The target was a DUF3617 family protein from Sedimenticola.

Target sequence: MSVRYAMLASVLLFTMTPAAAEDMQISPGLWEVQITSKMPMLPQPTVKSMQHCFTTGQLSPDKIMENSSNCEFSDVQSSGSELNWKMSCTGHGGSMSGTGHFESAGTSMNGTLLMTMQMQGQQITMEHQWSGKRIGDCP

Starting nanobody, numbered sequentially along the chain: QVQLAESGGGLVQPGGSLRLSCSASGGPFFIFEVGWYRQAPGKQRELVASILLFPIIITNYADSVKGRFTISRDNVEKRVYLEMNNLKPEDTAVYYCNAEVFGLSYWGQGTQVTVSS

Here is the predicted structure of the unmutated complex.
């Protein structure tokens, strides 16, 4: 008497729990950050640099743009190596909107801010490129 | 049209302090960087201090004023300040505010600072 096998189609419930967004990670320490800004009215980009001590490795838009103009951040999407957001910033009766995209390789990071402002019926777009490299321990 | 106004200049003895203020009107606009410059009689205008306001705050100072002058901003009033401490006779000059708006440079009319006993 042969045993009949019932084919149990095991439905693997692949619970696609939304992965909790993790902050972008960098190695804590003293970093050198360079910002290259391209403005529509400037013939050449401007370059500014600073050193900053990151005491934690977790970055978010508000930590990257600390103490800048009043900005609200939305649509923040992050992983250990990537950070994306939208933003709206205000100043002197004007406003800008834009996006940020940053990537980290632990001891280096690169990013781009694209900003747009309406002025007298015209759209003006600006680009700020960031590069960062860990250069040592915090003092 | 962007218009800048400096205030806070005056006469002070050596070792004294002054606070300069730069305000802007004629909006709407967005200021990206503010600089304080000075010009003494017979000299070229020179940068004293600057503050990048967007996308991140970065301050820079001339070597001659480091440790004595502080540039800052007021988020509420949208003003930029130059706090000048331990003033010396060689700091005597007309001080000008400069603002960068979309890569264009705008200047105030200047405020006199005189340091003498």
């Amino acid at each position: 008497m042969s045993v009949r096998y019932a084919m149990l189609a095991s439905v693997l419930l692949f619970t696609m729990t939304p992965a909790a967004a993790e902050d972008m990670q960098i190695s804590p320490g003293l970093w050198e950050v360079q910002i290259t800004s391209k403005m529509p009215m400037l013939p050449q980009p401007t370059v500014k640099s600073m050193q900053h001590c990151f005491t934690t490795g977790q970055l978010s838009p508000d930590k990257i743009m600390e103490n800048s103009s009043n900005c609200e951040f939305s649509d923040v999407q992050s992983s250990g190596s990537e950070l994306n957001w939208k933003m709206s910033c205000t100043g002197h009766g004007g406003s800008m909107s834009g996006t940020g995209h940053f990537e980290s390789a632990g001891t280096s990071m690169n990013g781009t801010l694209l900003m747009t402002m309406q002025m007298q019926g015209q759209q003006i777009t600006m680009e700020h490129q960031w590069s960062g490299k860990r250069i040592g321990d915090c003092p | 049209q962007v218009q800048l106004a400096e205030s806070g200049g005056g006469l002070v003895q050596p070792g004294g302090s002054l606070r300069l203020s730069c305000s802007a009107s004629g909006g709407p606009f967005f200021i990206f960087e503010v600089g304080w410059y000075r010009q003494a009689p017979g000299k070229q205008r020179e940068l004293v201090a600057s503050i990048l306001l967007f996308p991140i705050i970065i301050t820079n100072y001339a070597d001659s004023v480091k440790g004595r002058f502080t540039i800052s901003r007021d988020n509420v009033e949208k003003r930029v300040y130059l706090e000048m401490n331990n003033l010396k006779p060689e700091d005597t000059a007309v001080y000008y505010c400069n603002a960068e708006v979309f890569g264009l440079s705008y200047w105030g009319q200047g405020t006199q600072v005189t340091v003498s006993s």

All structures and binding outcomes here were computed, not measured.

For the first variant, L52P in the binder's CDR2, the predicted outcome was a large loss of affinity. Leu52 had no stable contact with the target, yet with proline the binder could not be placed reliably. Proline may have distorted the backbone supporting the loop.

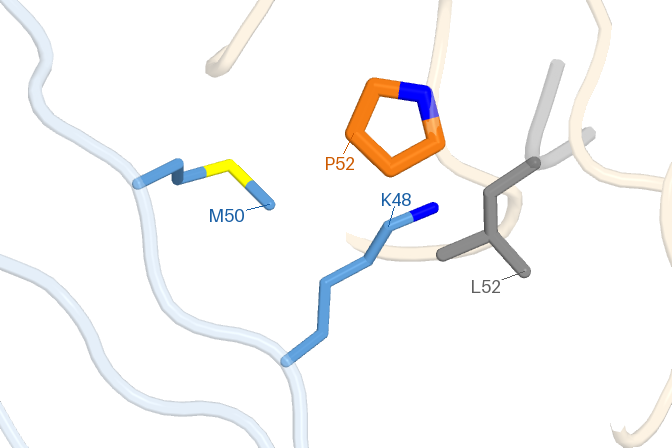
L52P near target Lys48 and Met50, with the old side chain in gray, the new one in orange and target residues in blue. Only one of the repeated predictions is pictured each time, with dashes for its possible hydrogen bonds; the discussion ignores those that don't recur across predictions.

The F30E variant, in CDR1, was predicted to bind worse than the starting design. Phe30 had rested against target Cys89, Thr90, Gly91 and Met96. Glutamate instead hydrogen-bonded to target Asn70 as the binder shifted, suggesting that a charged group could not replace the ring's broad packing surface.

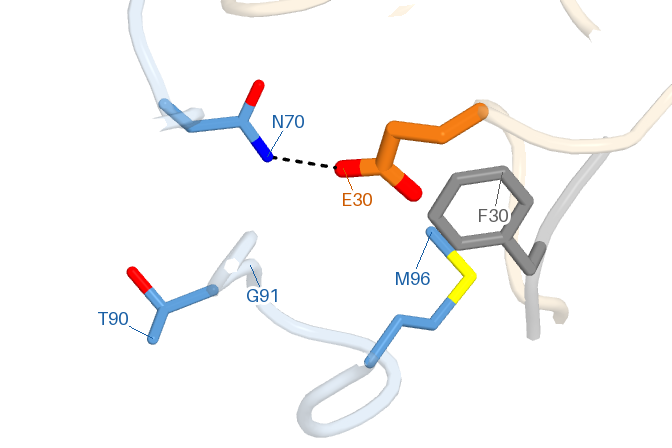
F30E with target Asn70, Thr90, Gly91 and Met96, the old binder overlaid on the new pose.

I58L, in CDR2, was predicted to strengthen binding and became the best design so far. Isoleucine had reached only target Met50, while leucine also met Val33, Ile35 and His52. The binder repositioned, and its Ile57 formed a backbone hydrogen bond with target Ile64. Branching farther from the backbone probably fitted this largely nonpolar strand surface better.

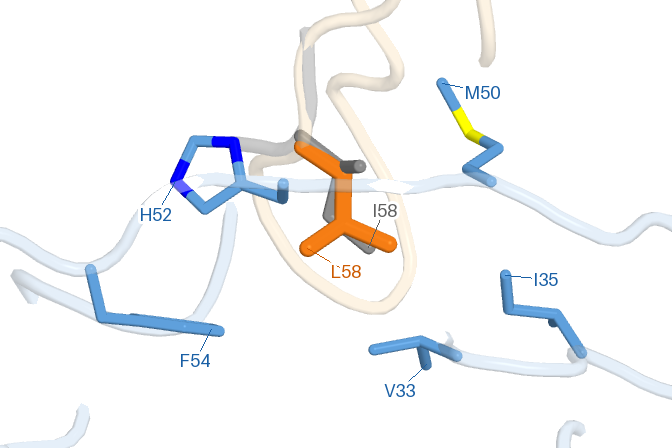
I58L with target Val33, Ile35, Met50, His52 and Phe54.

With L104F in CDR3, computed affinity held about level, so the edit was not kept. Leucine had made no lasting contact, and the new ring reached target Met41. Binder Phe30 meanwhile lost target Met117, which may have offset the gain.

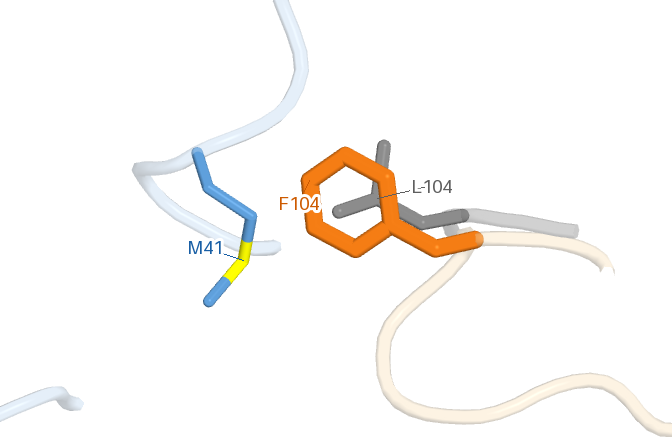
L104F beside target Met41.

The prediction for F102G, also in CDR3, was weaker binding than the best design so far. Binder Phe102 had lain against target Met41, Met117, Met119 and Met126. Glycine kept none of these contacts, presumably leaving the flexible, nonpolar methionines without a partner.

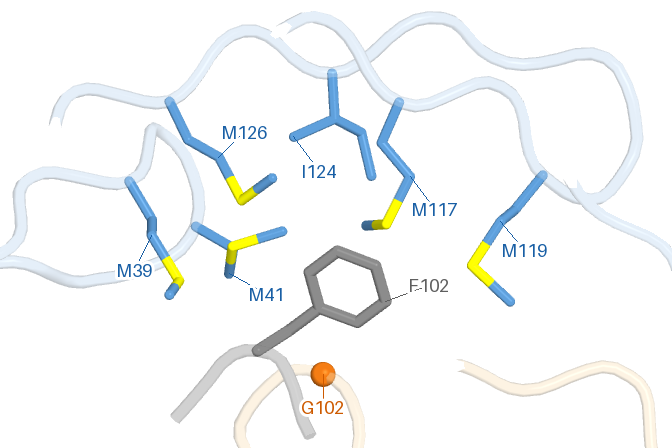
F102G with target Met41, Met117, Met119 and Met126.

L53N, in CDR2, was a predicted loss for binding. Leu53 had only grazed target Met65 and Glu66, and asparagine made no persistent contact. The effect may have been indirect: the binder moved, and its CDR1 lost contacts with target His92, Ser95 and Met117.

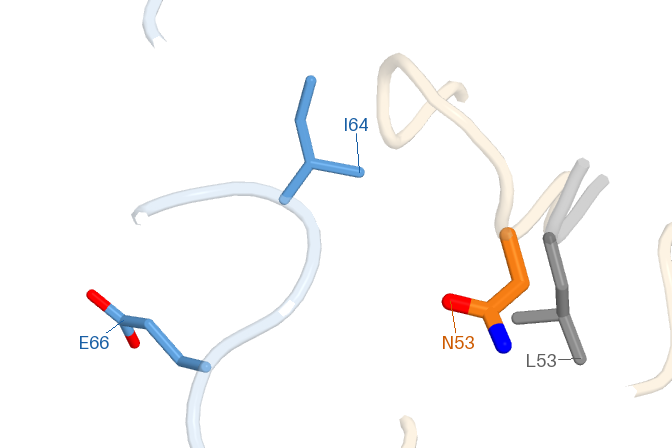
L53N near target Ile64 and Glu66.

For L58R, the predicted outcome was lower affinity. Arginine kept target Met50 and hydrogen-bonded to the backbone of Gln51, but gave up Val33, Ile35 and His52. The backbone bond between binder Ile57 and target Ile64 also disappeared. A long, charged side chain seemed poorly suited to the patch that leucine had covered.

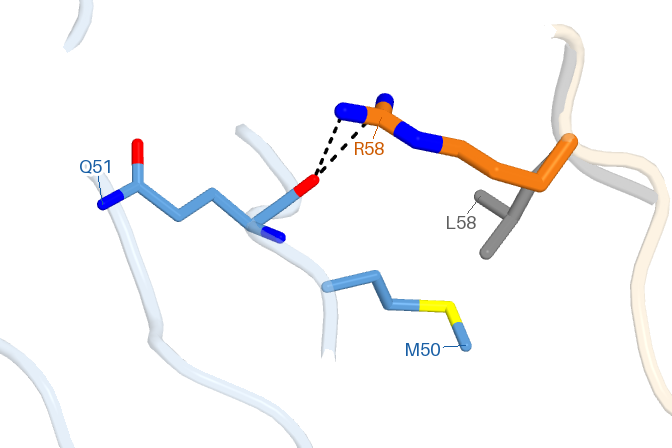
L58R with target Met50 and Gln51.

The F102Y variant was expected to bind about as well as the best design so far, and was not carried forward. Tyrosine retained target Met41, Met117 and Met119 but lost Met126. The ring apparently did much the same job, with no evident benefit from the hydroxyl.

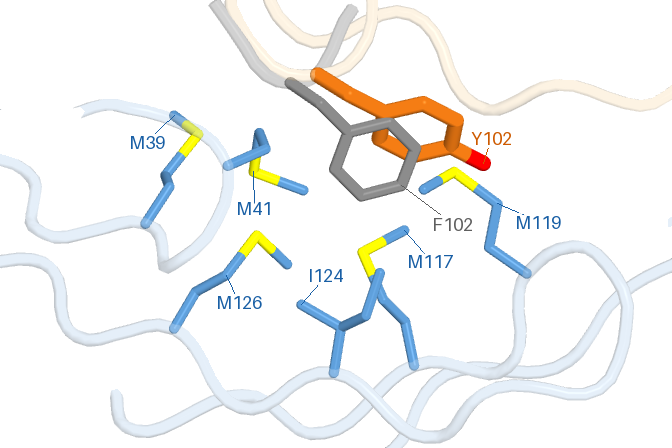
F102Y with target Met41, Met117, Met119 and Met126.

P55Q, in CDR2, was predicted to weaken binding. Pro55 had nestled against target Ile35, Leu113, His128 and Trp130. Glutamine still touched Leu113 and Trp130 and formed hydrogen bonds to Asn67, His128 and Trp130, but lost Ile35. The polar bonds apparently did not make up for proline's compact packing or its restraint on the loop.

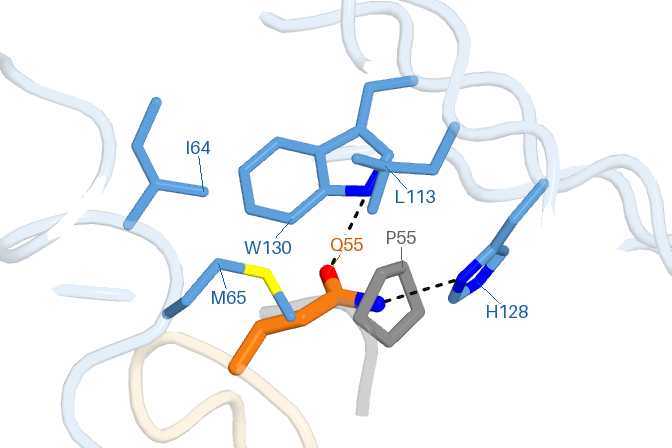
P55Q with target Leu113, His128 and Trp130.

As a result of P55A, modelled affinity decreased. Of proline's four target partners, alanine kept only Trp130, and binder Ile57 lost its backbone bond to target Ile64. Together with the glutamine variant, this suggested that proline's ring shape mattered beyond simply being nonpolar.

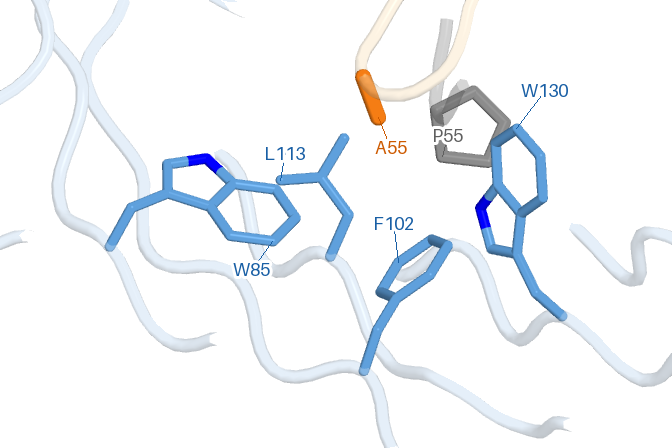
P55A with target Trp85, Phe102, Leu113 and Trp130.

The prediction for L53Y was improved binding, and it joined I58L in the best design so far. Leucine had brushed target Met65 and Glu66, and tyrosine only brushed Glu66, so its own contacts did not explain the gain. Elsewhere, binder Ile56 gained target Phe102, and binder Pro28 replaced Phe29 against target His92.

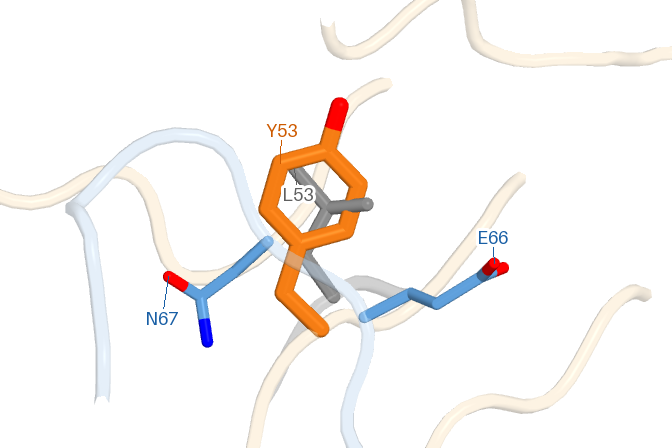
L53Y near target Glu66 and Asn67.

F30I, in CDR1, was a large predicted loss for binding. Phe30 had by then spanned target Cys89, Thr90, Gly91, Gly94, Ser95, Met96 and Met117, whereas isoleucine reached only Met96. Glycines leave backbone exposed for a flat ring to lie on, which may explain why neither isoleucine nor glutamate could substitute.

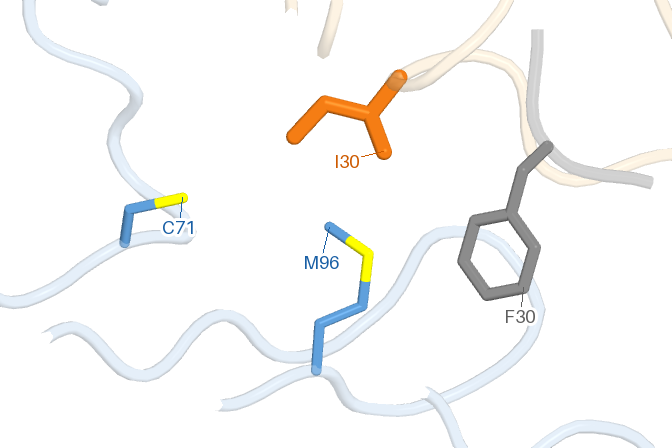
F30I with target Cys71 and Met96.

For G26V in CDR1 together with G103L in CDR3, the predicted outcome was a large loss of affinity. Binder Gly26 had lightly touched target His92, and valine made no stable contact. Binder Gly103 had skimmed target Met39, while leucine packed against Met39 and Met126. The binder shifted, however, and its Phe30 lost target Thr90 and Gly91. The loss could not be assigned to either edit alone.

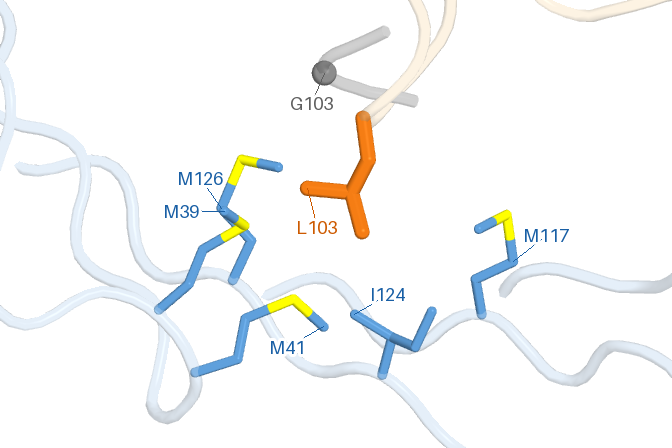
G103L with target Met39, Met41, Met117, Ile124 and Met126.

The variant combining F102L and G103V in CDR3 was predicted to bind better, and both edits entered the best design so far. Binder Phe102 had contacted target Met41, Met117, Ile124 and Met126, of which leucine kept only Met126. Valine reached target Met41 and Leu42, where glycine had merely grazed Met39. Two moderate nonpolar side chains may have suited this surface better than one ring, though neither edit was tested alone.

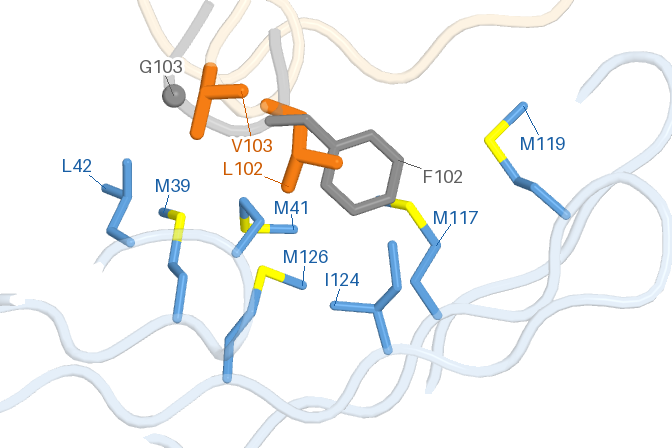
F102L and G103V with target Met39, Met41, Leu42 and Met126.

L102W was predicted to weaken binding greatly. Leucine had touched target Met126, but tryptophan settled on the target patch from Cys89 to Met96, plus Met117, in a shifted pose. That had been the site of binder Phe30, which lost target Gly94, Ser95 and Met117. The larger ring appeared to compete with Phe30 for the same surface.

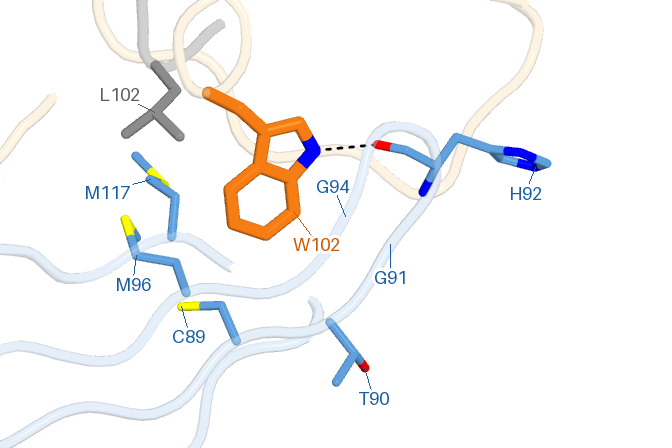
L102W with target Cys89, Thr90, Gly91, Gly94, Met96 and Met117.

As a result of F54R and I56Y together in CDR2, predicted affinity fell sharply. Binder Phe54 had packed against target Glu66, Met87, Met96 and Met115, and binder Ile56 against target Phe102 and Trp130. The variant had no reliable binding pose. A charge among methionines or crowding by tyrosine could have been responsible, but the two effects were not separated.

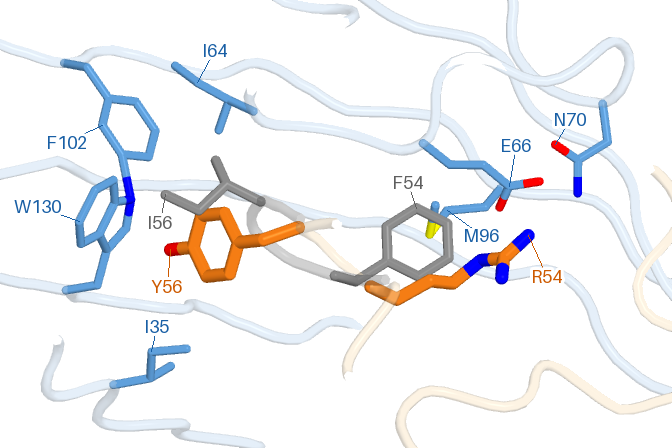
F54R and I56Y with target Glu66, Met96, Phe102 and Trp130.

The best design overall carried L53Y, I58L, F102L and G103V. It was predicted to bind far better than the starting nanobody, with a confidently modelled interface.

Final sequence: QVQLAESGGGLVQPGGSLRLSCSASGGPFFIFEVGWYRQAPGKQRELVASILYFPIILTNYADSVKGRFTISRDNVEKRVYLEMNNLKPEDTAVYYCNAEVLVLSYWGQGTQVTVSS

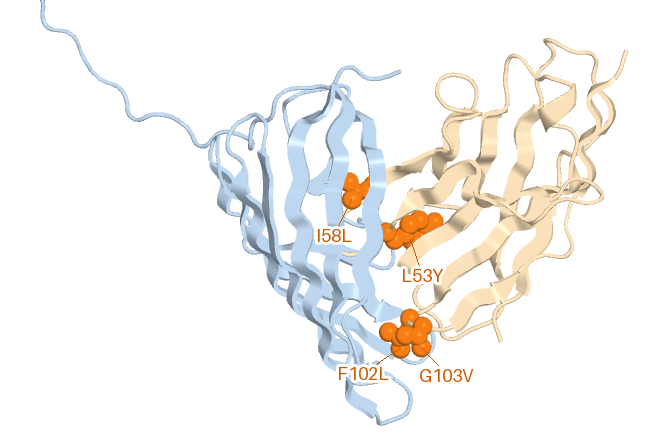
The final complex, with the target in pale blue, the binder in pale orange and side chains that differ from the start as orange spheres.

Overall, the predictions favored closely fitted nonpolar side chains against this methionine-rich target. In CDR1, they favored the flat ring of Phe30 on the target's glycine-rich loop, with binder Phe32 covering nearby methionines. In CDR2, they favored proline at 55 against target Trp130, leucine at 58 across the target's strands, and tyrosine at 53 despite its scant contact. Binder Leu52, Phe54 and Ile56 supplied further nonpolar packing. In CDR3, the preferred pair was leucine at 102 with valine at 103.

Polar contacts accompanied this core, including the backbone bond from binder Ile57 to target Ile64 and salt bridges from binder Glu33 and Glu100 to target Lys48, though those positions were never edited. The predictions disfavored charge at 30 or 58, isoleucine at 30, proline at 52, asparagine at 53, replacement of Pro55, and either glycine or tryptophan at 102. They also disfavored the pairs G26V with G103L and F54R with I56Y. New hydrogen bonds did not improve predicted binding when they came at the cost of well-fitted packing.